The target is a DUF4258 domain-containing protein from Nitrospirota, and the sequence used here may be just one domain of it.

Target sequence: MELRFTRHAKNRNRQIQATTFEILECIENPDSYYIQADGKEIAIKASGNKLLKIVFRRGLAGYEIITIIDRNQ

Its site spans several strands, nearby loops and a helical stretch. The binder is a 74-residue minibinder that meets this surface with its third helix.

Starting binder: MSERERRKLELQRAMKAAMDGIAAGDPDAYRRALRVRRRALRLDPSISRLDAKENFQIGVDEALDRRDVAAERQ

In silico complex, binder last:
Amino acid sequence: MELRFTRHAKNRNRQIQATTFEILECIENPDSYYIQADGKEIAIKASGNKLLKIVFRRGLAGYEIITIIDRNQ
Amino acid sequence: MSERERRKLELQRAMKAAMDGIAAGDPDAYRRALRVRRRALRLDPSISRLDAKENFQIGVDEALDRRDVAAERQ
């Protein structure tokens, strides 16, 4: 599974500093998960001192990360 | 449908149009999206400010990605 970040997700992760492992764990083993009406997928997971909310789409070879939120700031 | 429900639907449509404007490169669309969010929060004070902030970020980041993808395919 490959992670592709949009430019905006990359910018947001510069401050959040979620690792590839934390992002994949959130996507593949979430605490909470749902799909928006337009097909965007949302995974939420507590990860260390972060409460990650990852918004993504599935691609052919992996995941496209649209944006990342850390609810703990 | 009540008048309040009609106003909520109008604001949802306005937000979608603003996000489409951001994706199309309309320089005023971001400000319109902010104004729509402010109106939605005034219309329904029970809306969580955190949820509104997160949903706005999701919409904007997706709209900007759509714009970037369209530009790359030219």

The target's strands offer nonpolar Val55, Ile66 and Ile69 and polar Thr67. The site also holds positively charged Arg7, Arg12, Lys40, Lys53, Arg57 and Arg71, along with His8 and acidic Asp38 and Glu64.

All structures and outcomes here come from computational prediction, not measurement. Each step mutates the parent, meaning the best binder so far, and mutations lie in helix 3 unless stated otherwise.

## Step 1: Asp61 to Thr

Q: Binder Asp61 forms a salt bridge with target Arg12, hydrogen-bonds to Thr67 and rests against His8 and Thr67. Is the Asp61 to Thr variant a stronger binder?

A: No, it is predicted to be far weaker, and the parent stays. No reliable pose emerges. Threonine is uncharged, so losing the pairing with Arg12 probably contributes.

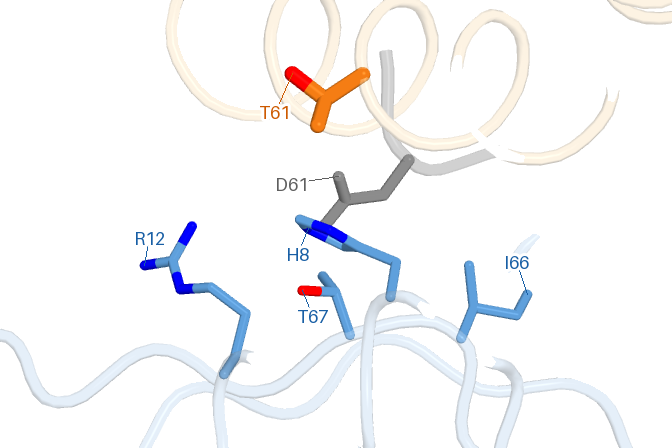
Asp61 to Thr, with the old side chain gray, the new one orange, and target His8, Arg12, Ile66 and Thr67 blue. Only one of the repeated predictions is pictured each time, with dashes for its possible hydrogen bonds; the text goes by what most predictions agree on, which may be fewer bonds.

## Step 2: Glu62 to Gln

Q: Binder Glu62 lies against target Lys40 and makes salt bridges with Lys40 and Arg57, but sits near negatively charged Asp38. Is Glu62 to Gln favourable for binding?

A: No, it is predicted to be unfavourable and is dropped. Gln62 still touches Lys40 and hydrogen-bonds to target Gln36. Binder Asp51 and Asp65 gain salt bridges to target Arg71 and Arg57 respectively, while binder Ile58 loses contact with Lys40. Glutamine seems to give up the charge pairing at this position without enough in return.

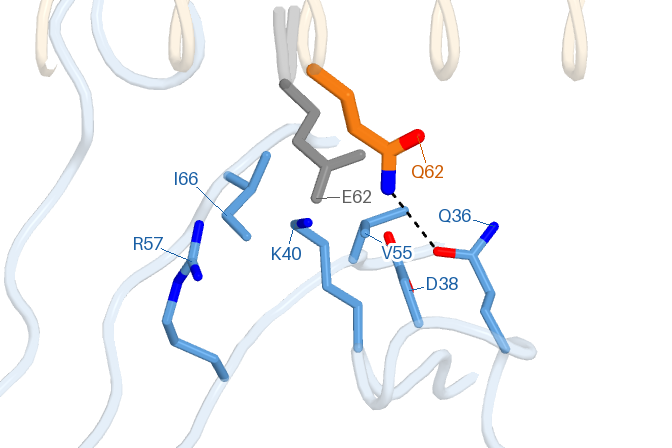
Glu62 to Gln, with target Gln36, Asp38, Lys40 and Arg57.

## Step 3: Gln57 to Trp

Q: Binder Gln57 touches target Arg12 and Ile69, and hydrogen-bonds to Thr67 and the backbone of Ile68. Does Gln57 to Trp make binding tighter or looser?

A: Much looser, by prediction, so glutamine stays. The variant cannot be placed with confidence. A bulky indole probably cannot reproduce the amide's hydrogen bonds in the same space.

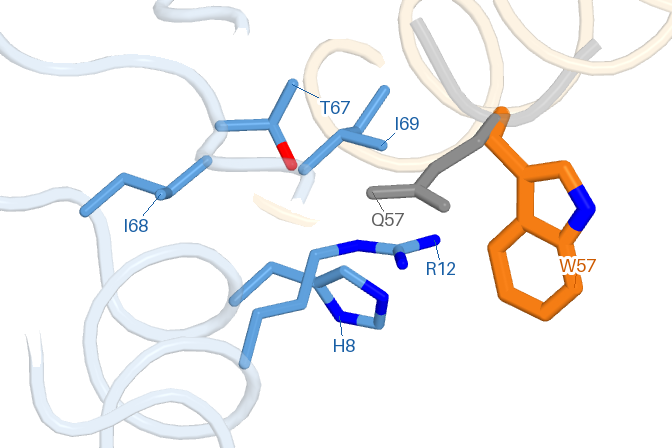
Gln57 to Trp, beside target Arg12, Thr67, Ile68 and Ile69.

## Step 4: Leu64 to Asp

Q: Binder Leu64 rests against target His8. Compared with the parent, does Leu64 to Asp improve binding?

A: No, predicted binding declines, and leucine is kept. Asp64 touches His8 and hydrogen-bonds to it, and binder Asp51 pairs with target Arg71. However, binder Gln57 loses its hold on target Thr67, Ile68 and Ile69. Leucine's nonpolar bulk may help seat the helix for those contacts.

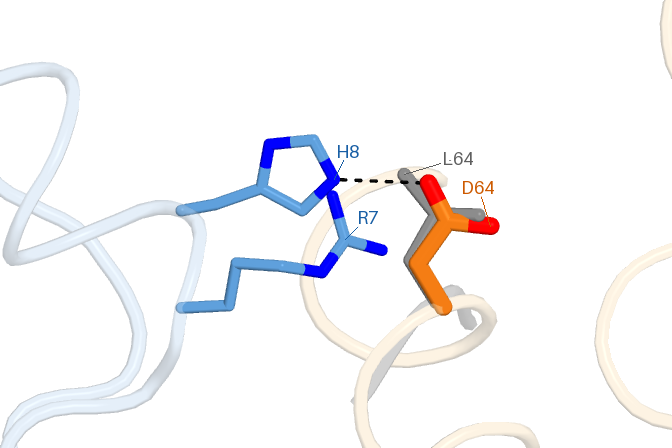
Leu64 to Asp, near target Arg7 and His8.

## Step 5: Asp61 to Glu

Q: Binder Asp61 engages target His8, Arg12 and Thr67. Would Asp61 to Glu, which keeps the charge, bind less well than the parent?

A: Yes, far less well in the prediction, with no trustworthy pose, so it is set aside. Glutamate is one methylene longer, which suggests that reach matters here as well as charge.

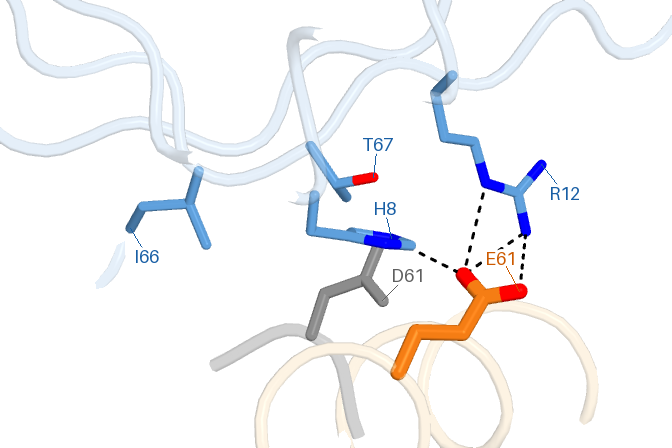
Asp61 to Glu, with target His8, Arg12 and Thr67.

## Step 6: Asp68 to Trp

Q: Binder Asp68 forms a salt bridge with target Arg7. Is the Asp68 to Trp variant a stronger binder?

A: No, it is computed to be much weaker, and the parent stands. Its placement is uncertain, so the cause could be the missing charge, the added bulk or both.

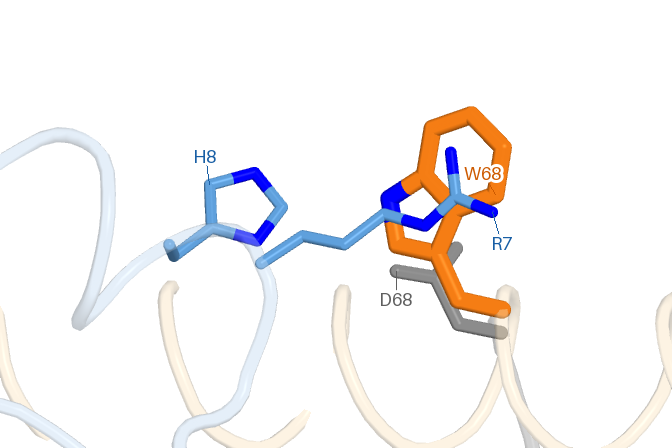
Asp68 to Trp, near target Arg7 and His8.

## Step 7: Glu54 to Ile

Q: Binder Glu54 makes salt bridges with target Lys53 and Arg71 and leans on Ile69 and Arg71. Is Glu54 to Ile a favourable mutation?

A: No, the prediction is unfavourable, and glutamate remains. The binder adopts a different pose, in which Ile54 only grazes target Asn11. The salt bridges likely help set the position of the helix.

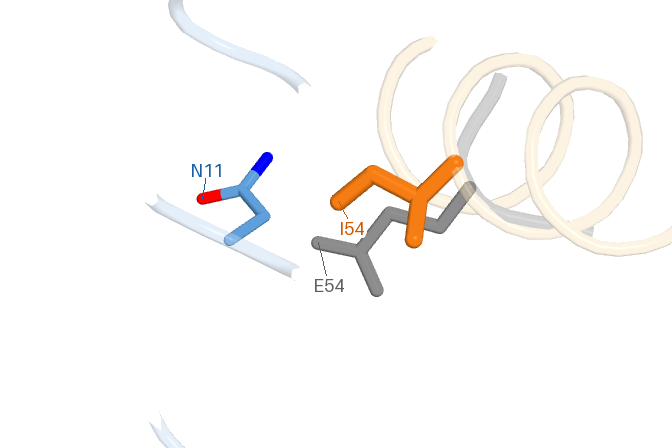
Glu54 to Ile near target Asn11, with the old binder laid onto the new pose.

## Step 8: Glu62 to Lys

Q: Binder Glu62 pairs with target Lys40 and Arg57, close to Asp38. Does the Glu62 to Lys variant bind more tightly or more loosely?

A: It is expected to bind far more loosely and is discarded. There is no dependable pose, but repulsion from Lys40 and Arg57 plausibly outweighs any attraction to Asp38.

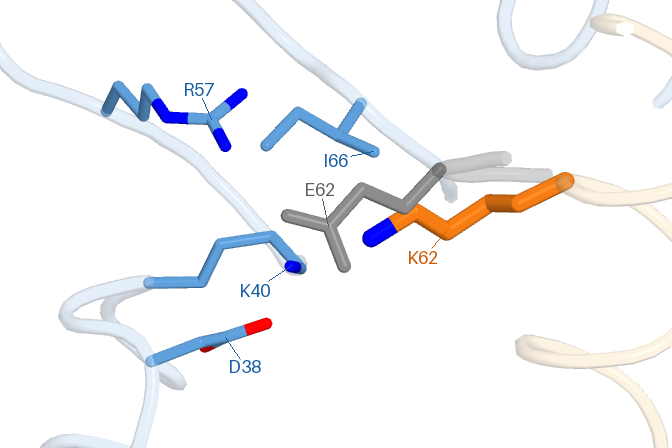
Glu62 to Lys, among target Asp38, Lys40, Arg57 and Ile66.

## Step 9: Positions 58, 65 and 73

Q: Binder Ile58 touches target Lys40 and Val55, binder Asp65 touches target Thr6 near acidic Glu64, and binder Arg73 has no lasting contact. Do Ile58 to Ser, Asp65 to Glu and Arg73 to Gln together improve binding?

A: No, predicted binding declines sharply, and none is kept. The pose is unresolved. Losing isoleucine's nonpolar contact may matter, but the effects cannot be separated.

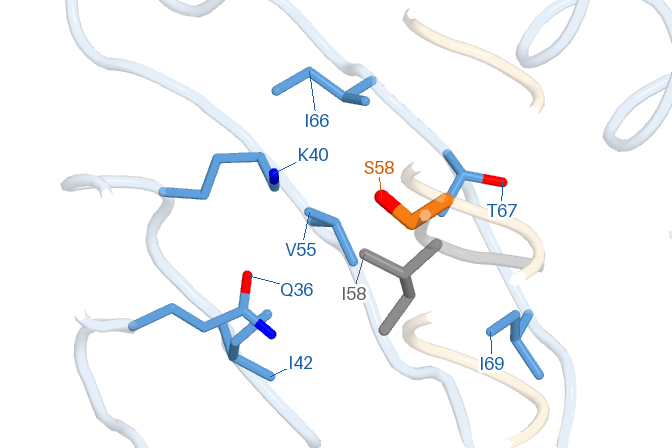
Ile58 to Ser, with target Lys40, Ile42, Val55 and Ile69.

## Step 10: Positions 58, 61 and 62

Q: Binder Ile58 meets target Lys40 and Val55, while binder Asp61 pairs with target Arg12, and binder Glu62 with target Lys40 and Arg57. Would a variant with Ile58 to Asn, Asp61 to Glu and Glu62 to Val bind less well?

A: Yes, it is modelled to bind far less well, without a reliable pose, and the parent stays. Asp61 to Glu alone causes a large drop, so this says little about the other mutations.

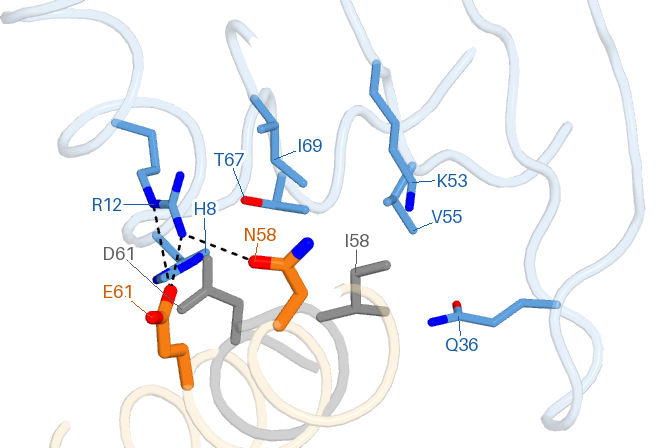
Ile58 to Asn and Asp61 to Glu, with target His8, Arg12, Val55 and Thr67.

## Step 11: Leu64 to Thr

Q: Binder Leu64 contacts target His8. Is the Leu64 to Thr variant a stronger binder?

A: No, it is predicted to be much weaker and is dropped. No clear pose forms. Like aspartate, threonine is smaller and more polar than leucine, and its branching near the backbone may also suit a helix poorly.

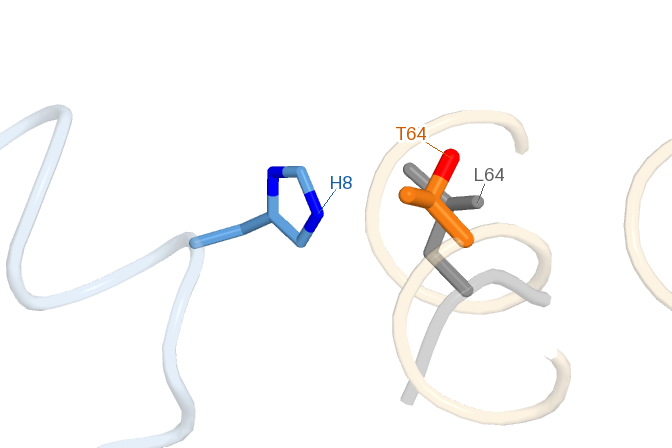
Leu64 to Thr, beside target His8.

## Step 12: Asp61 to Leu

Q: Binder Asp61 sits against target His8 and makes polar bonds to Arg12 and Thr67. Is Asp61 to Leu favourable for binding?

A: No, it is computed to be strongly unfavourable, so aspartate stays. The binder finds no convincing placement. Leucine has a similar shape but cannot make those bonds, which again points to a need for a short acid.

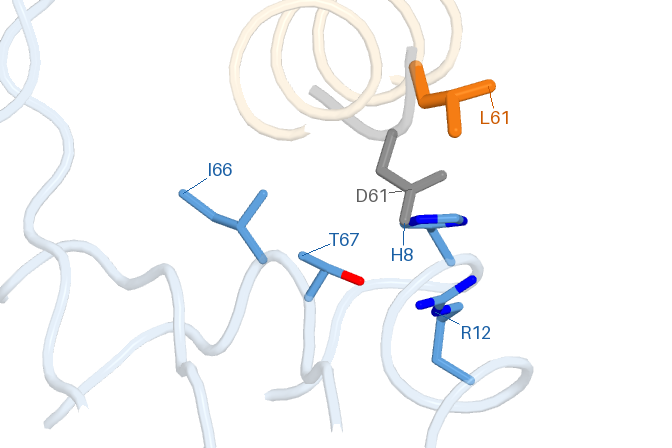
Asp61 to Leu, with target His8, Arg12 and Thr67.

## Step 13: Arg4 to Glu

Q: Binder Arg4, in helix 1, has no persistent contact with the target. Does Arg4 to Glu tighten or loosen binding?

A: Neither: predicted binding is about the same, and the parent is retained. Glu4 makes no lasting contact either, which probably explains why the charge reversal is tolerated.

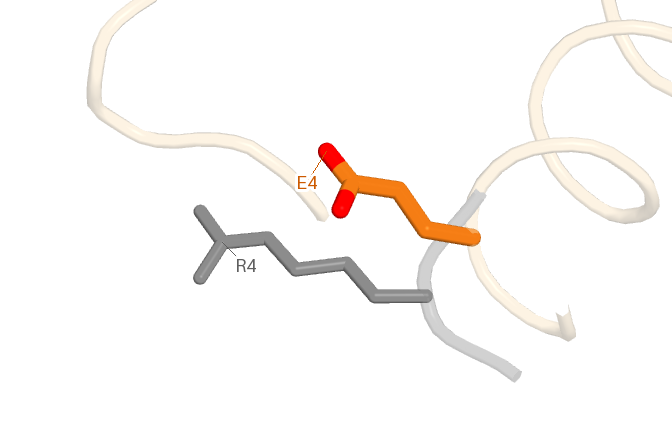
Arg4 to Glu, with no target residue close enough to draw.

## Step 14: Positions 58, 62 and 65

Q: Binder Ile58 touches target Lys40 and Val55, binder Glu62 pairs with target Lys40 and Arg57, and binder Asp65 meets target Thr6. Does combining Ile58 to Ser, Glu62 to Val and Asp65 to Gln improve binding?

A: No, modelled binding falls steeply, and the set is discarded. No pose is reliable. Nonpolar bulk and negative charge disappear together, so no single mutation can be blamed.

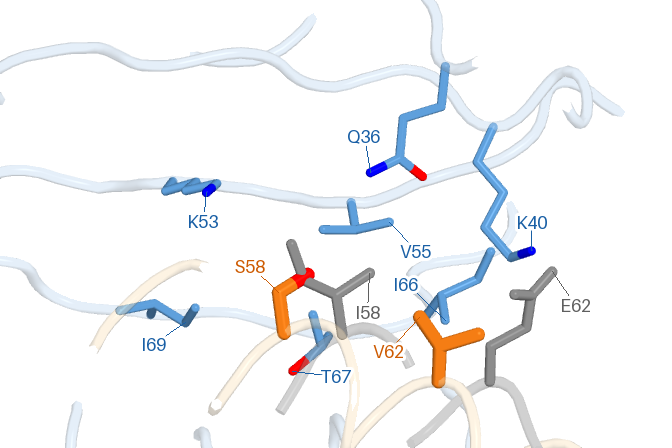
Ile58 to Ser and Glu62 to Val, with target Lys40, Val55, Ile66 and Ile69.

## Step 15: Glu62 to Trp

Q: Binder Glu62 bridges to target Lys40 and Arg57 beside like-charged Asp38. Would the Glu62 to Trp variant bind less well than the parent?

A: No, it is predicted to bind better and becomes the parent. Trp62 lies against target Lys40, Val55 and Ile66. Binder Asp51 and Asp65 gain salt bridges to target Arg71 and Arg57 respectively, while binder Asp61 loses contact with target His8. The same new bridges appear with Gln62, so the ring's nonpolar packing is the likelier source of the gain.

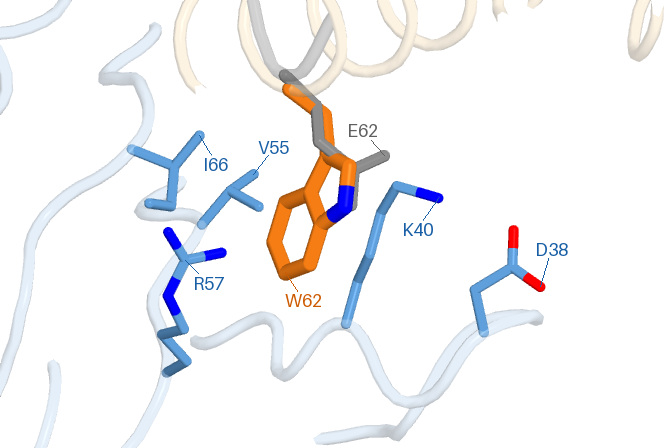
Glu62 to Trp, with target Lys40, Val55, Arg57 and Ile66.

## Step 16: Asp65 to Tyr

Q: Binder Asp65 now touches target Thr6 and pairs with Arg57, but remains near the target's acidic Glu64. Is the Asp65 to Tyr variant a stronger binder?

A: Yes, it is predicted to be stronger, and the new parent carries Trp62 and Tyr65. Tyr65 hydrogen-bonds to target Arg57 and Glu64 and presses against them and Ile66. Binder Glu54 shifts its packing from target Arg71 to Lys53, binder Trp62 leaves target Val55, and binder Asp68 loses its bridge to target Arg7. Replacing charge repulsion with hydrogen bonds and packing apparently outweighs those losses.

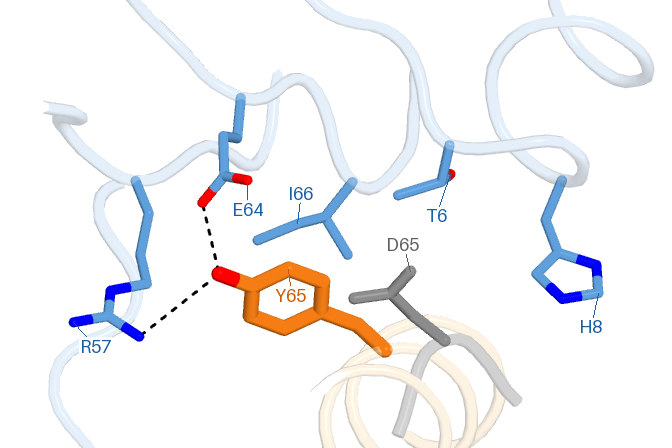
Asp65 to Tyr, with target Thr6, Arg57, Glu64 and Ile66.

## Step 17: Leu50 to Arg

Q: Binder Leu50 makes no consistent contact with the target. Is Leu50 to Arg a favourable mutation?

A: It is predicted to be neutral, and the parent is unchanged. Arg50 comes near target Arg71, but the like charges seem to cost little, perhaps because both side chains are flexible.

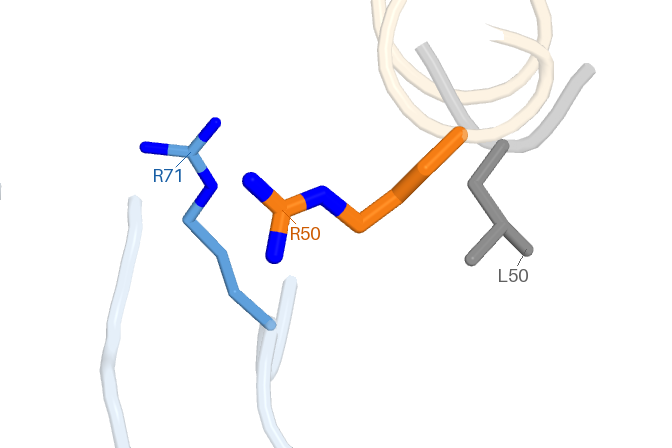
Leu50 to Arg, near target Arg71.

## Step 18: Positions 50, 62 and 65

Q: In this parent, binder Leu50 has no steady partner. Binder Trp62 hydrogen-bonds to target Asp38 and touches it, Lys40, Arg57 and Ile66, while binder Tyr65 engages target Arg57, Glu64 and Ile66. Do Leu50 to Arg, Trp62 to Glu and Tyr65 to His together improve binding?

A: Yes, predicted binding improves, and all three carry forward. Arg50 rests against target Arg71 despite their like charges, Glu62 regains its bridges to target Lys40 and Arg57, and His65 touches target Thr6 and hydrogen-bonds to Glu64.

Elsewhere, binder Asp61 again meets target His8, and binder Asp68 again pairs with target Arg7. Binder Glu54 shifts its packing from target Lys53 back to Arg71, and binder Ile58 loses contact with target Ile69. The combination may recover the original charge pairs without putting an acid beside target Glu64, but no mutation can be credited alone.

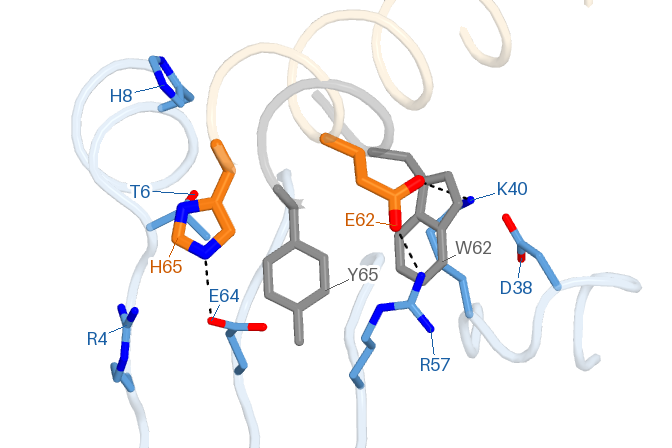
Trp62 to Glu and Tyr65 to His, with target Thr6, Asp38, Lys40, Arg57 and Glu64.

## Step 19: Positions 58, 61 and 62

Q: Binder Ile58 now touches target Lys40, Val55 and Thr67. Binder Asp61 engages target His8, Arg12 and Thr67, and binder Glu62 pairs with target Lys40 and Arg57. Would a variant with Ile58 to Glu, Asp61 to Thr and Glu62 to Tyr bind less well?

A: Yes, far less well by prediction, with no credible pose, so the parent stays. Asp61 to Thr alone is very damaging in the starting design and may be enough to explain this.

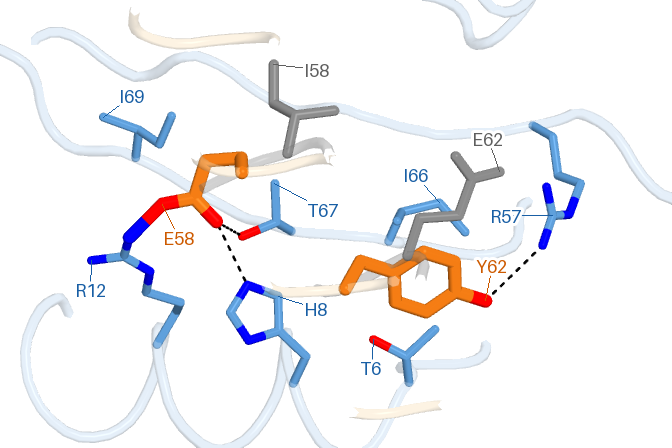
Ile58 to Glu and Glu62 to Tyr, with target Arg57, Ile66, Thr67 and Ile69.

## The best design and what the target wants

The best design overall comes from step 18. It differs from the start by Leu50 to Arg and Asp65 to His, and is predicted to bind far better, with a confidently modelled interface.

Final binder: MSERERRKLELQRAMKAAMDGIAAGDPDAYRRALRVRRRALRLDPSISRRDAKENFQIGVDEALHRRDVAAERQ

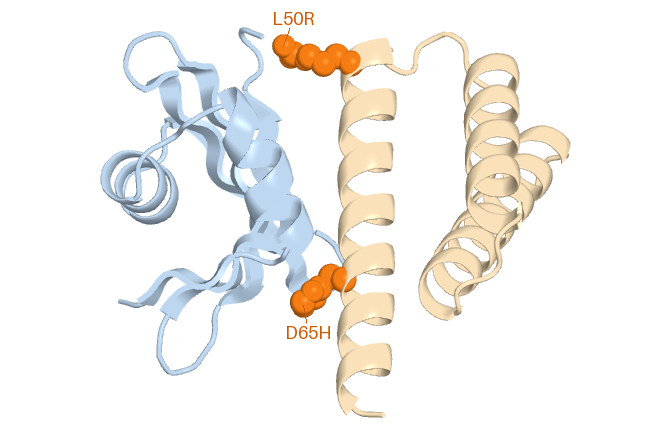
The whole final complex, with the target pale blue, the binder pale orange and side chains that differ from the start as orange spheres.

The predictions favour a helix that presents acids to the target's basic residues. Binder position 61 calls for aspartate, facing target Arg12 and Thr67, and even glutamate is a poor substitute. Binder Glu54 suits target Lys53 and Arg71. Binder Asp68 suits target Arg7, although one improved design does without that bridge.

Between these acids, the predictions favour binder Gln57 for hydrogen bonds to the target strand and Leu64 against target His8. Binder Ile58 supplies nonpolar contact with target Val55, though it is never mutated alone.

Position 62 can use glutamate for salt bridges or tryptophan for packing. At position 65, the better designs carry a hydrogen-bonding ring, tyrosine or histidine, beside target Glu64. Mutations at binder positions 4 and 50 make little difference on their own.

The predictions argue against glutamine and especially lysine at 62, tryptophan at 57 or 68, isoleucine at 54, small polar residues at 64, and every replacement tried for Asp61.